# Designing a minibinder against a Massilia transcriptional regulator

The target is a transcriptional regulator, or possibly one domain of it, from an unclassified Massilia: MNRLISDPAFSTPGVAAGSDWFSFENYTVALRALPFFRYSEAVDAEAVELLARCVMAEGMWSTALPVEENTGYIMDGNHRLAVAHRLGLCQLPCIPLSYEDRRVSVCHWSTGRPFAASEMERLAEQGVLLPYKTTRHRFAPTLPRLELPLELLRQPVP

The starting design is a minibinder of 91 residues: MTLLEYLEANGLHYDPASQKSLEGKQRLYDMVLAAAKFYDGKIDKGEELTTEDLIRDFAKILGVDPEEAKKKMQRAMFFGAVYERWEKAKQ

Computed backbone of the complex, before any changes:
Amino acid sequence: MNRLISDPAFSTPGVAAGSDWFSFENYTVALRALPFFRYSEAVDAEAVELLARCVMAEGMWSTALPVEENTGYIMDGNHRLAVAHRLGLCQLPCIPLSYEDRRVSVCHWSTGRPFAASEMERLAEQGVLLPYKTTRHRFAPTLPRLELPLELLRQPVP
Amino acid sequence: MTLLEYLEANGLHYDPASQKSLEGKQRLYDMVLAAAKFYDGKIDKGEELTTEDLIRDFAKILGVDPEEAKKKMQRAMFFGAVYERWEKAKQ
């Protein structure tokens, strides 16, 4: 018997095994509790407030945050992590990646010269909070879009 | 019986207006599960059907091209995985 529900196109392979990760649109998406994530850049509180209002008005969480896979160091989405904390979300979808992954490229913001993957891995391991416009991350293929009601990412905190 | 007829017989209708609600997302997830079950039943009876056939059939129901249907079905399955984890956490 061929079970189509088990086909990668329709099933979430990690769910059946008790895992918290899935294949989705050329990437692996994982669910992680908020404490896993590490800021890589300071956020602007006013920008976070405005973004939080937009997210609440939509009622949907639409991104999976790309992170360094071992440390949770944010590659993109520092303001969205702050929004998640403000809204009391308990989990977020993320895309765990190595800086050695060919789908990730990083350059210096001001010069456009490549950032060494080994240097980015060291910054992530040390948890360095970088200044504005230090790095520019790019992803190919484009990161997936999600459609998760906020209710699913909230849990009552005992 | 067509996939559409099967889904309607099970009380499952696609409503694009509800796709930003928990209930609408849950209904789409239920539709994908039911569609896969319907196709599995046909395969068990000896029909030579593939996942691509299911996607194309579902695309007609959604009123979108097969690539968009595949994305919507995958998002629905991802929603379902998160939803089921949330339900288990309440126990």

## The site

At the start, binder helices 3 and 4 cover the target's N-terminal region, including Leu4, Ile5 and Phe10. Binder helix 5 lies across a hydrophobic surface formed by target Phe22, Phe24, Val29, Leu31, Leu146, Leu148 and Leu152. Beside this surface are the target's acidic Glu25 and Glu147.

All structures and binding effects described here come from computation, not experiment. Each candidate is built on the best design so far and compared with it, and every change is in the binder.

## Met77 to Leu

For Met77 to Leu, the model expects binding to hold. In helix 5, methionine touches target Ile5, while leucine also reaches Phe10 and Pro13. Other contacts come and go, with binder Leu33 leaving target Ile5, for example. Either hydrophobic side chain seems adequate, and Met77 stays.

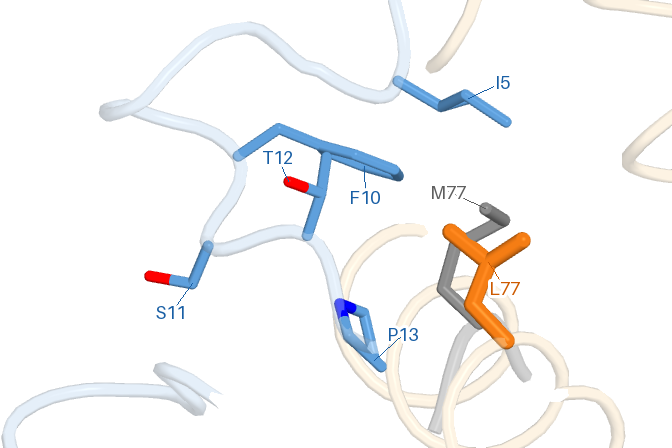
Met77 to Leu, with the old side chain gray, the new one orange, and target residues including Ile5, Phe10 and Pro13 blue. Dashes in these pictures mark polar contacts in a single prediction; the discussion ignores those that don't recur across predictions.

## Thr51 to Ser, Leu54 to Trp and Phe78 to Tyr

The predicted outcome of Thr51 to Ser, Leu54 to Trp and Phe78 to Tyr is essentially unchanged engagement. In helix 4, serine loses threonine's hydrogen bond to target Asp7, while tryptophan keeps leucine's contacts with target Leu4 and Phe10. In helix 5, tyrosine meets the same hydrophobic residues as phenylalanine. The set appears tolerated, though gains could mask losses, and it is not kept.

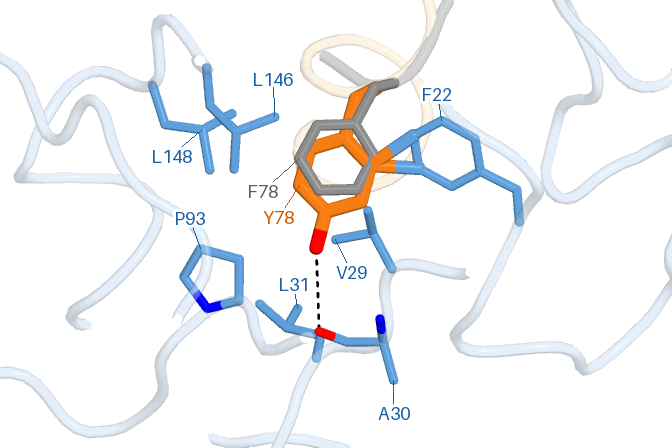
Phe78 to Tyr among target Phe22, Val29, Leu146 and Leu148.

## Arg75 to Asn

Once Arg75 to Asn is introduced, the design is predicted to bind far more tightly. Arginine, in helix 5, forms a salt bridge with target Glu25 and a hydrogen bond to the backbone of target Arg145. Asparagine gives up the salt bridge but bonds to the backbone of both Arg145 and Glu147. Binder Lys20 also gains contacts with target Ala57, Glu58 and Met60.

A short amide can both donate and accept hydrogen bonds, which probably suits this loop backbone better than a long, flexible arginine does. The change is carried forward.

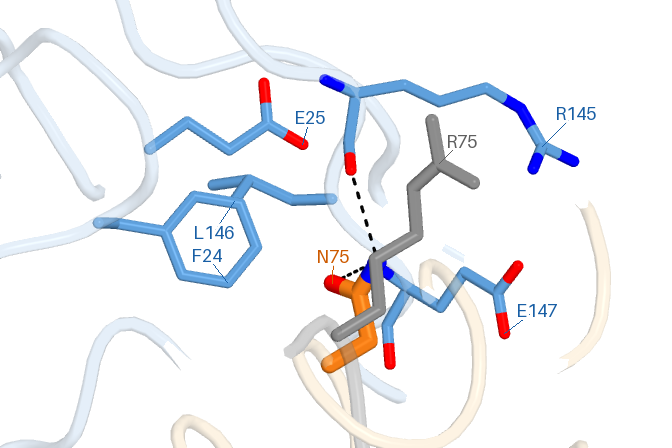
Arg75 to Asn beside target Glu25, Arg145, Leu146 and Glu147.

## Asp40 to Gly

In summary, Asp40 to Gly is a predicted setback. Aspartate, in helix 3, lies against target Asn2 and Arg3 and hydrogen bonds to the backbone of Leu4. Glycine only grazes this segment, and new polar contacts elsewhere do not compensate. The lost bond and glycine's tendency to destabilize helices may both contribute. Asp40 stays.

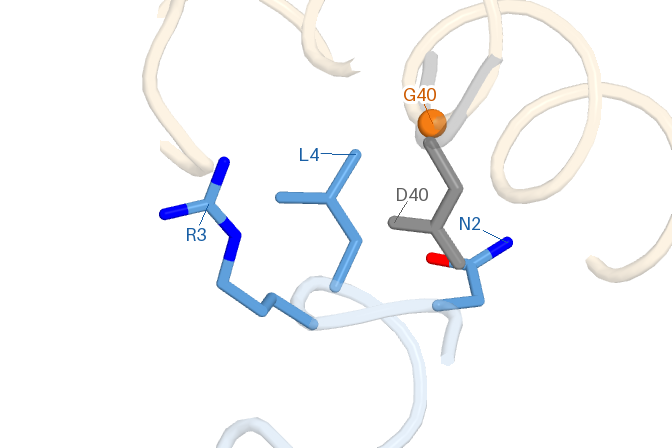
Asp40 to Gly beside target Asn2, Arg3 and Leu4.

## Phe78 to Asp

For Phe78 to Asp, the model expects binding to fall sharply. Phenylalanine nestles among target Phe22, Phe24, Val29, Leu146 and Leu148. With aspartate, the binder cannot be placed reliably, so its new contacts are unknown. Burying a small charged group in place of an aromatic ring is probably too costly, and the change is dropped.

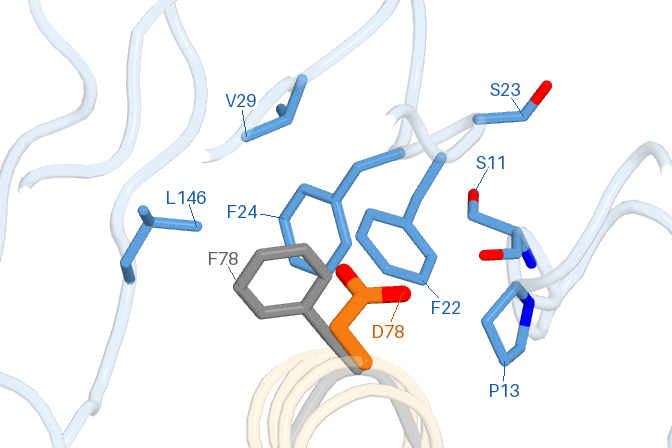
Phe78 to Asp, laid onto the earlier design's pose, near target Phe22, Phe24, Val29 and Leu146.

## Gln74 to His

The computed outcome of Gln74 to His is about the same engagement. At this helix 5 position, histidine keeps glutamine's contacts with target Ala9 and Phe24 but loses the hydrogen bond to the Ala9 backbone. That bond therefore seems dispensable. Histidine is not adopted.

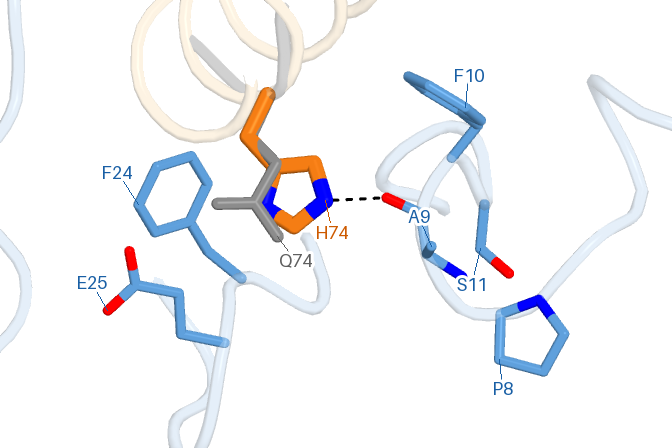
Gln74 to His near target Ala9 and Phe24.

## Gln74 to Lys

With Gln74 to Lys, the design becomes a tighter binder in the model. Lysine also loses the backbone bond and keeps target Ala9 and Phe24, but it extends to Glu25 as well. A positive charge near that acidic residue plausibly offers something glutamine and histidine do not. Lys74 joins Asn75 in the best design so far.

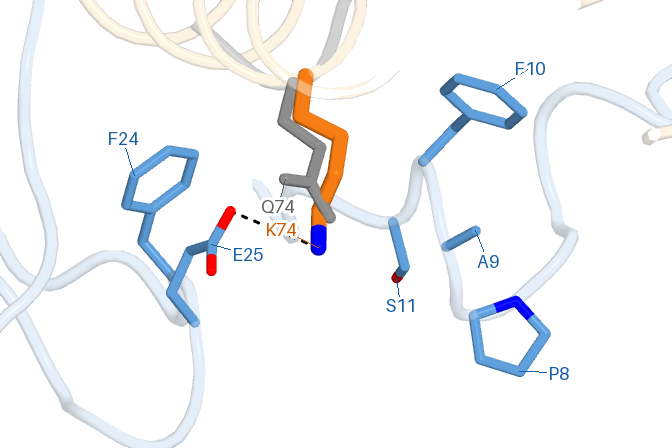
Gln74 to Lys near target Ala9, Phe24 and Glu25.

## Lys37 to Asp

Lys37 to Asp amounts to a neutral change in the prediction. Lysine, in helix 3, has no lasting contact with the target, and aspartate merely brushes target Asn2. The position is probably too peripheral for a charge reversal to matter. Lys37 stays.

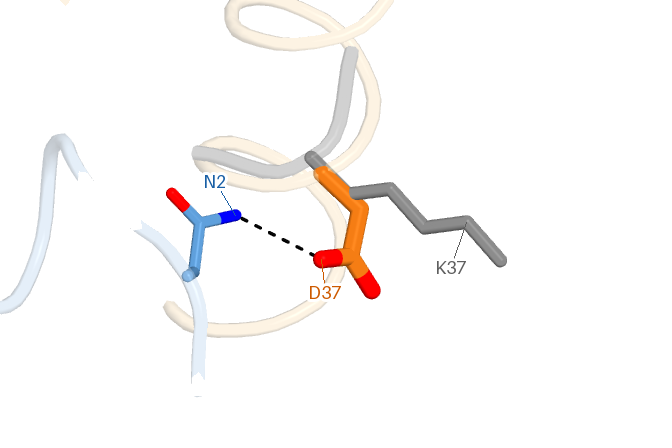
Lys37 to Asp near target Asn2.

## Lys25 to His, Ala36 to Met and Lys74 to Ala

For Lys25 to His, Ala36 to Met and Lys74 to Ala, binding is expected to drop steeply. In helix 3, histidine keeps contact with target Met60 and Pro149 but loses lysine's salt bridge and backbone hydrogen bond to Glu147. Methionine touches target Ile5, as alanine does. Binder Ala74 retains target Phe24 but no longer reaches Ala9 or Glu25.

Removing positive charges beside acidic target residues is a likely cause, although no single change can be blamed. None is kept.

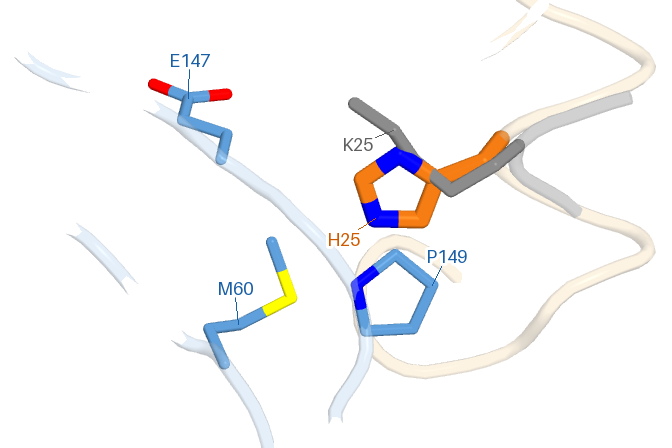
Lys25 to His beside target Met60, Glu147 and Pro149.

## Leu54 to Val

The modelled outcome of Leu54 to Val is no real shift in engagement. Leucine only skims target Leu4 in the best design so far, and valine sits more firmly against it. Together with the earlier tryptophan, this suggests a position tolerant of different hydrophobic sizes. Leu54 stays.

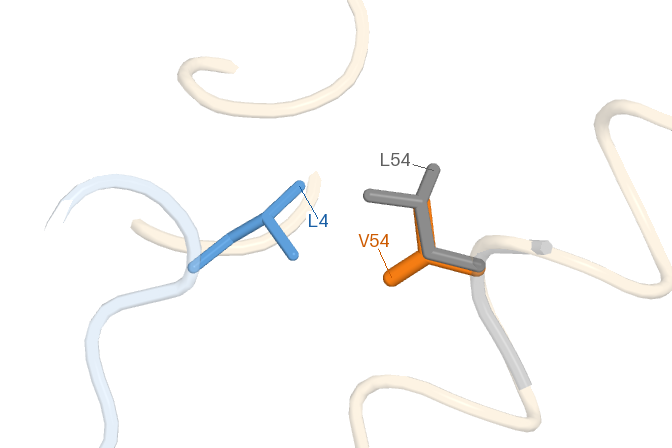
Leu54 to Val beside target Leu4.

## Met73 to Trp, Phe78 to Trp and Arg85 to Asn

Once Met73 to Trp, Phe78 to Trp and Arg85 to Asn enter helix 5, predicted binding becomes far weaker. Binder Trp73 keeps methionine's contact with target Phe10 and adds a bond to its backbone. Binder Trp78 loses target Thr12 and Phe22 while gaining Pro13. Binder Asn85 keeps the bond to the target's Ser19 backbone but loses contact with Asp20.

Hydrogen bonds to target Arg3 and Asp7 disappear too. The bulkier rings may shift the binder, but the three effects cannot be separated. The set is discarded.

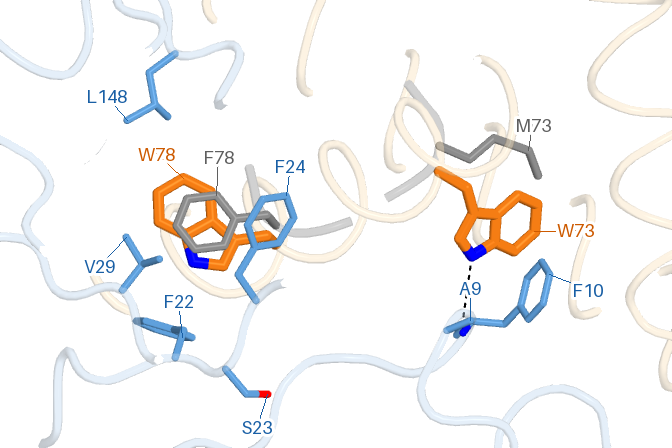
Phe78 to Trp and Met73 to Trp among target Phe10, Phe22, Phe24 and Val29.

## Leu22 to Phe

Leu22 to Phe is a large computed setback. In helix 3, leucine touches target Glu151 and Leu152, and its backbone hydrogen bonds to Glu151. Phenylalanine keeps Leu152 but trades Glu151 for Pro149. Binder Lys20 and Lys25 also lose their bonds to the target backbone at Ala57 and Glu147. The larger ring seems to disturb this whole edge of the interface, and it is not adopted.

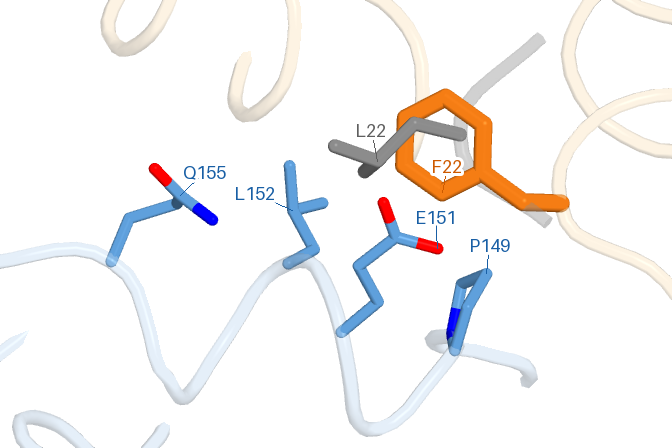
Leu22 to Phe near target Pro149, Glu151 and Leu152.

## Ser21 to Thr, Thr51 to Leu and Asn75 to Leu

For Ser21 to Thr, Thr51 to Leu and Asn75 to Leu, the model expects binding to fall. Binder position 21, in a loop, hardly meets the target either way. Both leucines gain hydrophobic contact, but their side chains cannot hydrogen bond: position 51 loses its bond to target Asp7, and position 75 its bonds to the target's Arg145 and Glu147 backbone. These losses plausibly outweigh the added packing, though neither is tested alone. The set is dropped.

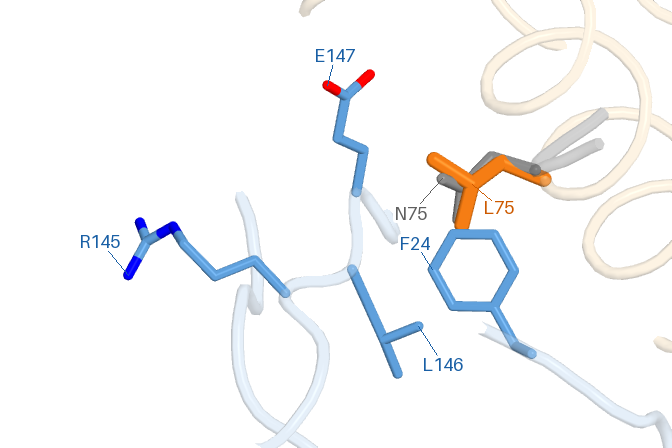
Asn75 to Leu beside target Phe24, Arg145, Leu146 and Glu147.

## Ser21 to Thr, Leu22 to Ile and Trp86 to Arg

The predicted outcome of Ser21 to Thr, Leu22 to Ile and Trp86 to Arg is improved engagement. Threonine remains at the margin, and isoleucine preserves leucine's contacts, including the backbone bond to target Glu151. In helix 5, tryptophan rests against target Gln91, Leu152 and Pro158, whereas arginine hydrogen bonds to target Gln155 and the Leu152 backbone.

These new bonds are a reasonable explanation, but arginine's contribution is not isolated. All three changes are carried forward.

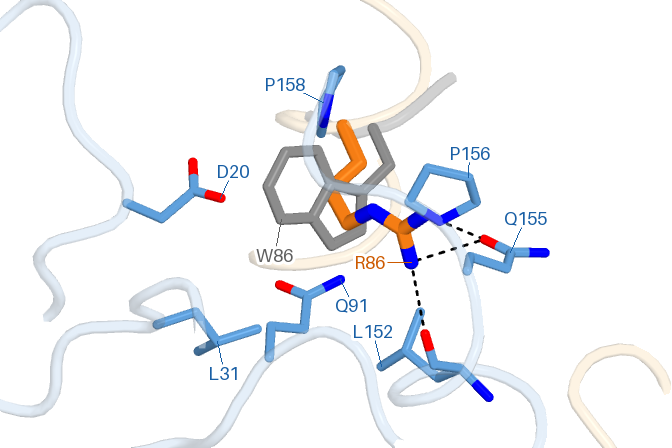
Trp86 to Arg near target Gln91, Leu152, Gln155 and Pro158.

## Tyr39 to His

With Tyr39 to His, modelled binding is neither tighter nor weaker. Tyrosine, in helix 3, touches target Leu4, while histidine makes no consistent contact. Other binder residues, such as Ile43, still cover Leu4 and may make the loss unimportant. Tyr39 stays.

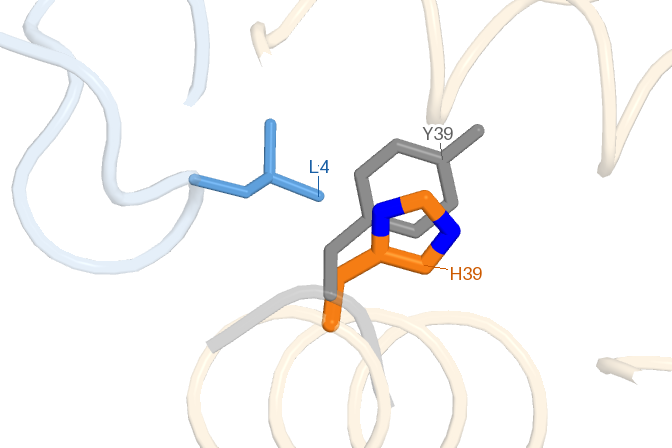
Tyr39 to His near target Leu4.

## The final design

The best design overall is: MTLLEYLEANGLHYDPASQKTIEGKQRLYDMVLAAAKFYDGKIDKGEELTTEDLIRDFAKILGVDPEEAKKKMKNAMFFGAVYERREKAKQ

It carries Ser21 to Thr, Leu22 to Ile, Gln74 to Lys, Arg75 to Asn and Trp86 to Arg. It is predicted to bind far better than the starting design, and its interface is modelled with confidence.

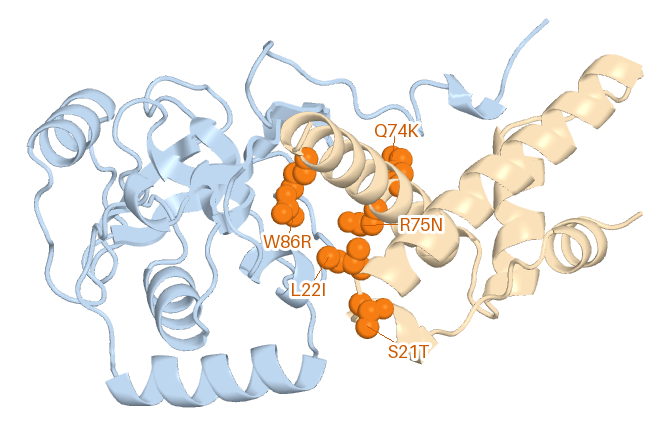
The whole final complex, with the target pale blue, the binder pale orange and the side chains that differ from the start as orange spheres.

## What this target wants from a binder

The predictions favor a hydrophobic center on binder helix 5, with Phe78 supported by Phe79 and Val82. Position 78 appears to need a ring of about phenylalanine's size. Aspartate is strongly disfavored, while tyrosine occurs in a neutral combination and tryptophan in a much poorer one.

Around this center, they favor hydrogen bonds to the target backbone, most clearly from binder Asn75, and probably from Asp40 and Arg86. They also favor positive charge beside the target's acidic residues: in the final design, binder Lys74 forms a salt bridge with target Glu25, and binder Lys25 with target Glu147. Binder position 22 suits leucine or isoleucine, while positions 37, 39, 54 and 77 tolerate the alternatives tried.

The predictions argue against negative charge at 78, phenylalanine at 22 and glycine at 40. With less certainty, they also discourage removing the lysines at 25 and 74, adding bulk at 73 and 78, and replacing the hydrogen-bonding side chains at 51 and 75 with hydrophobic ones.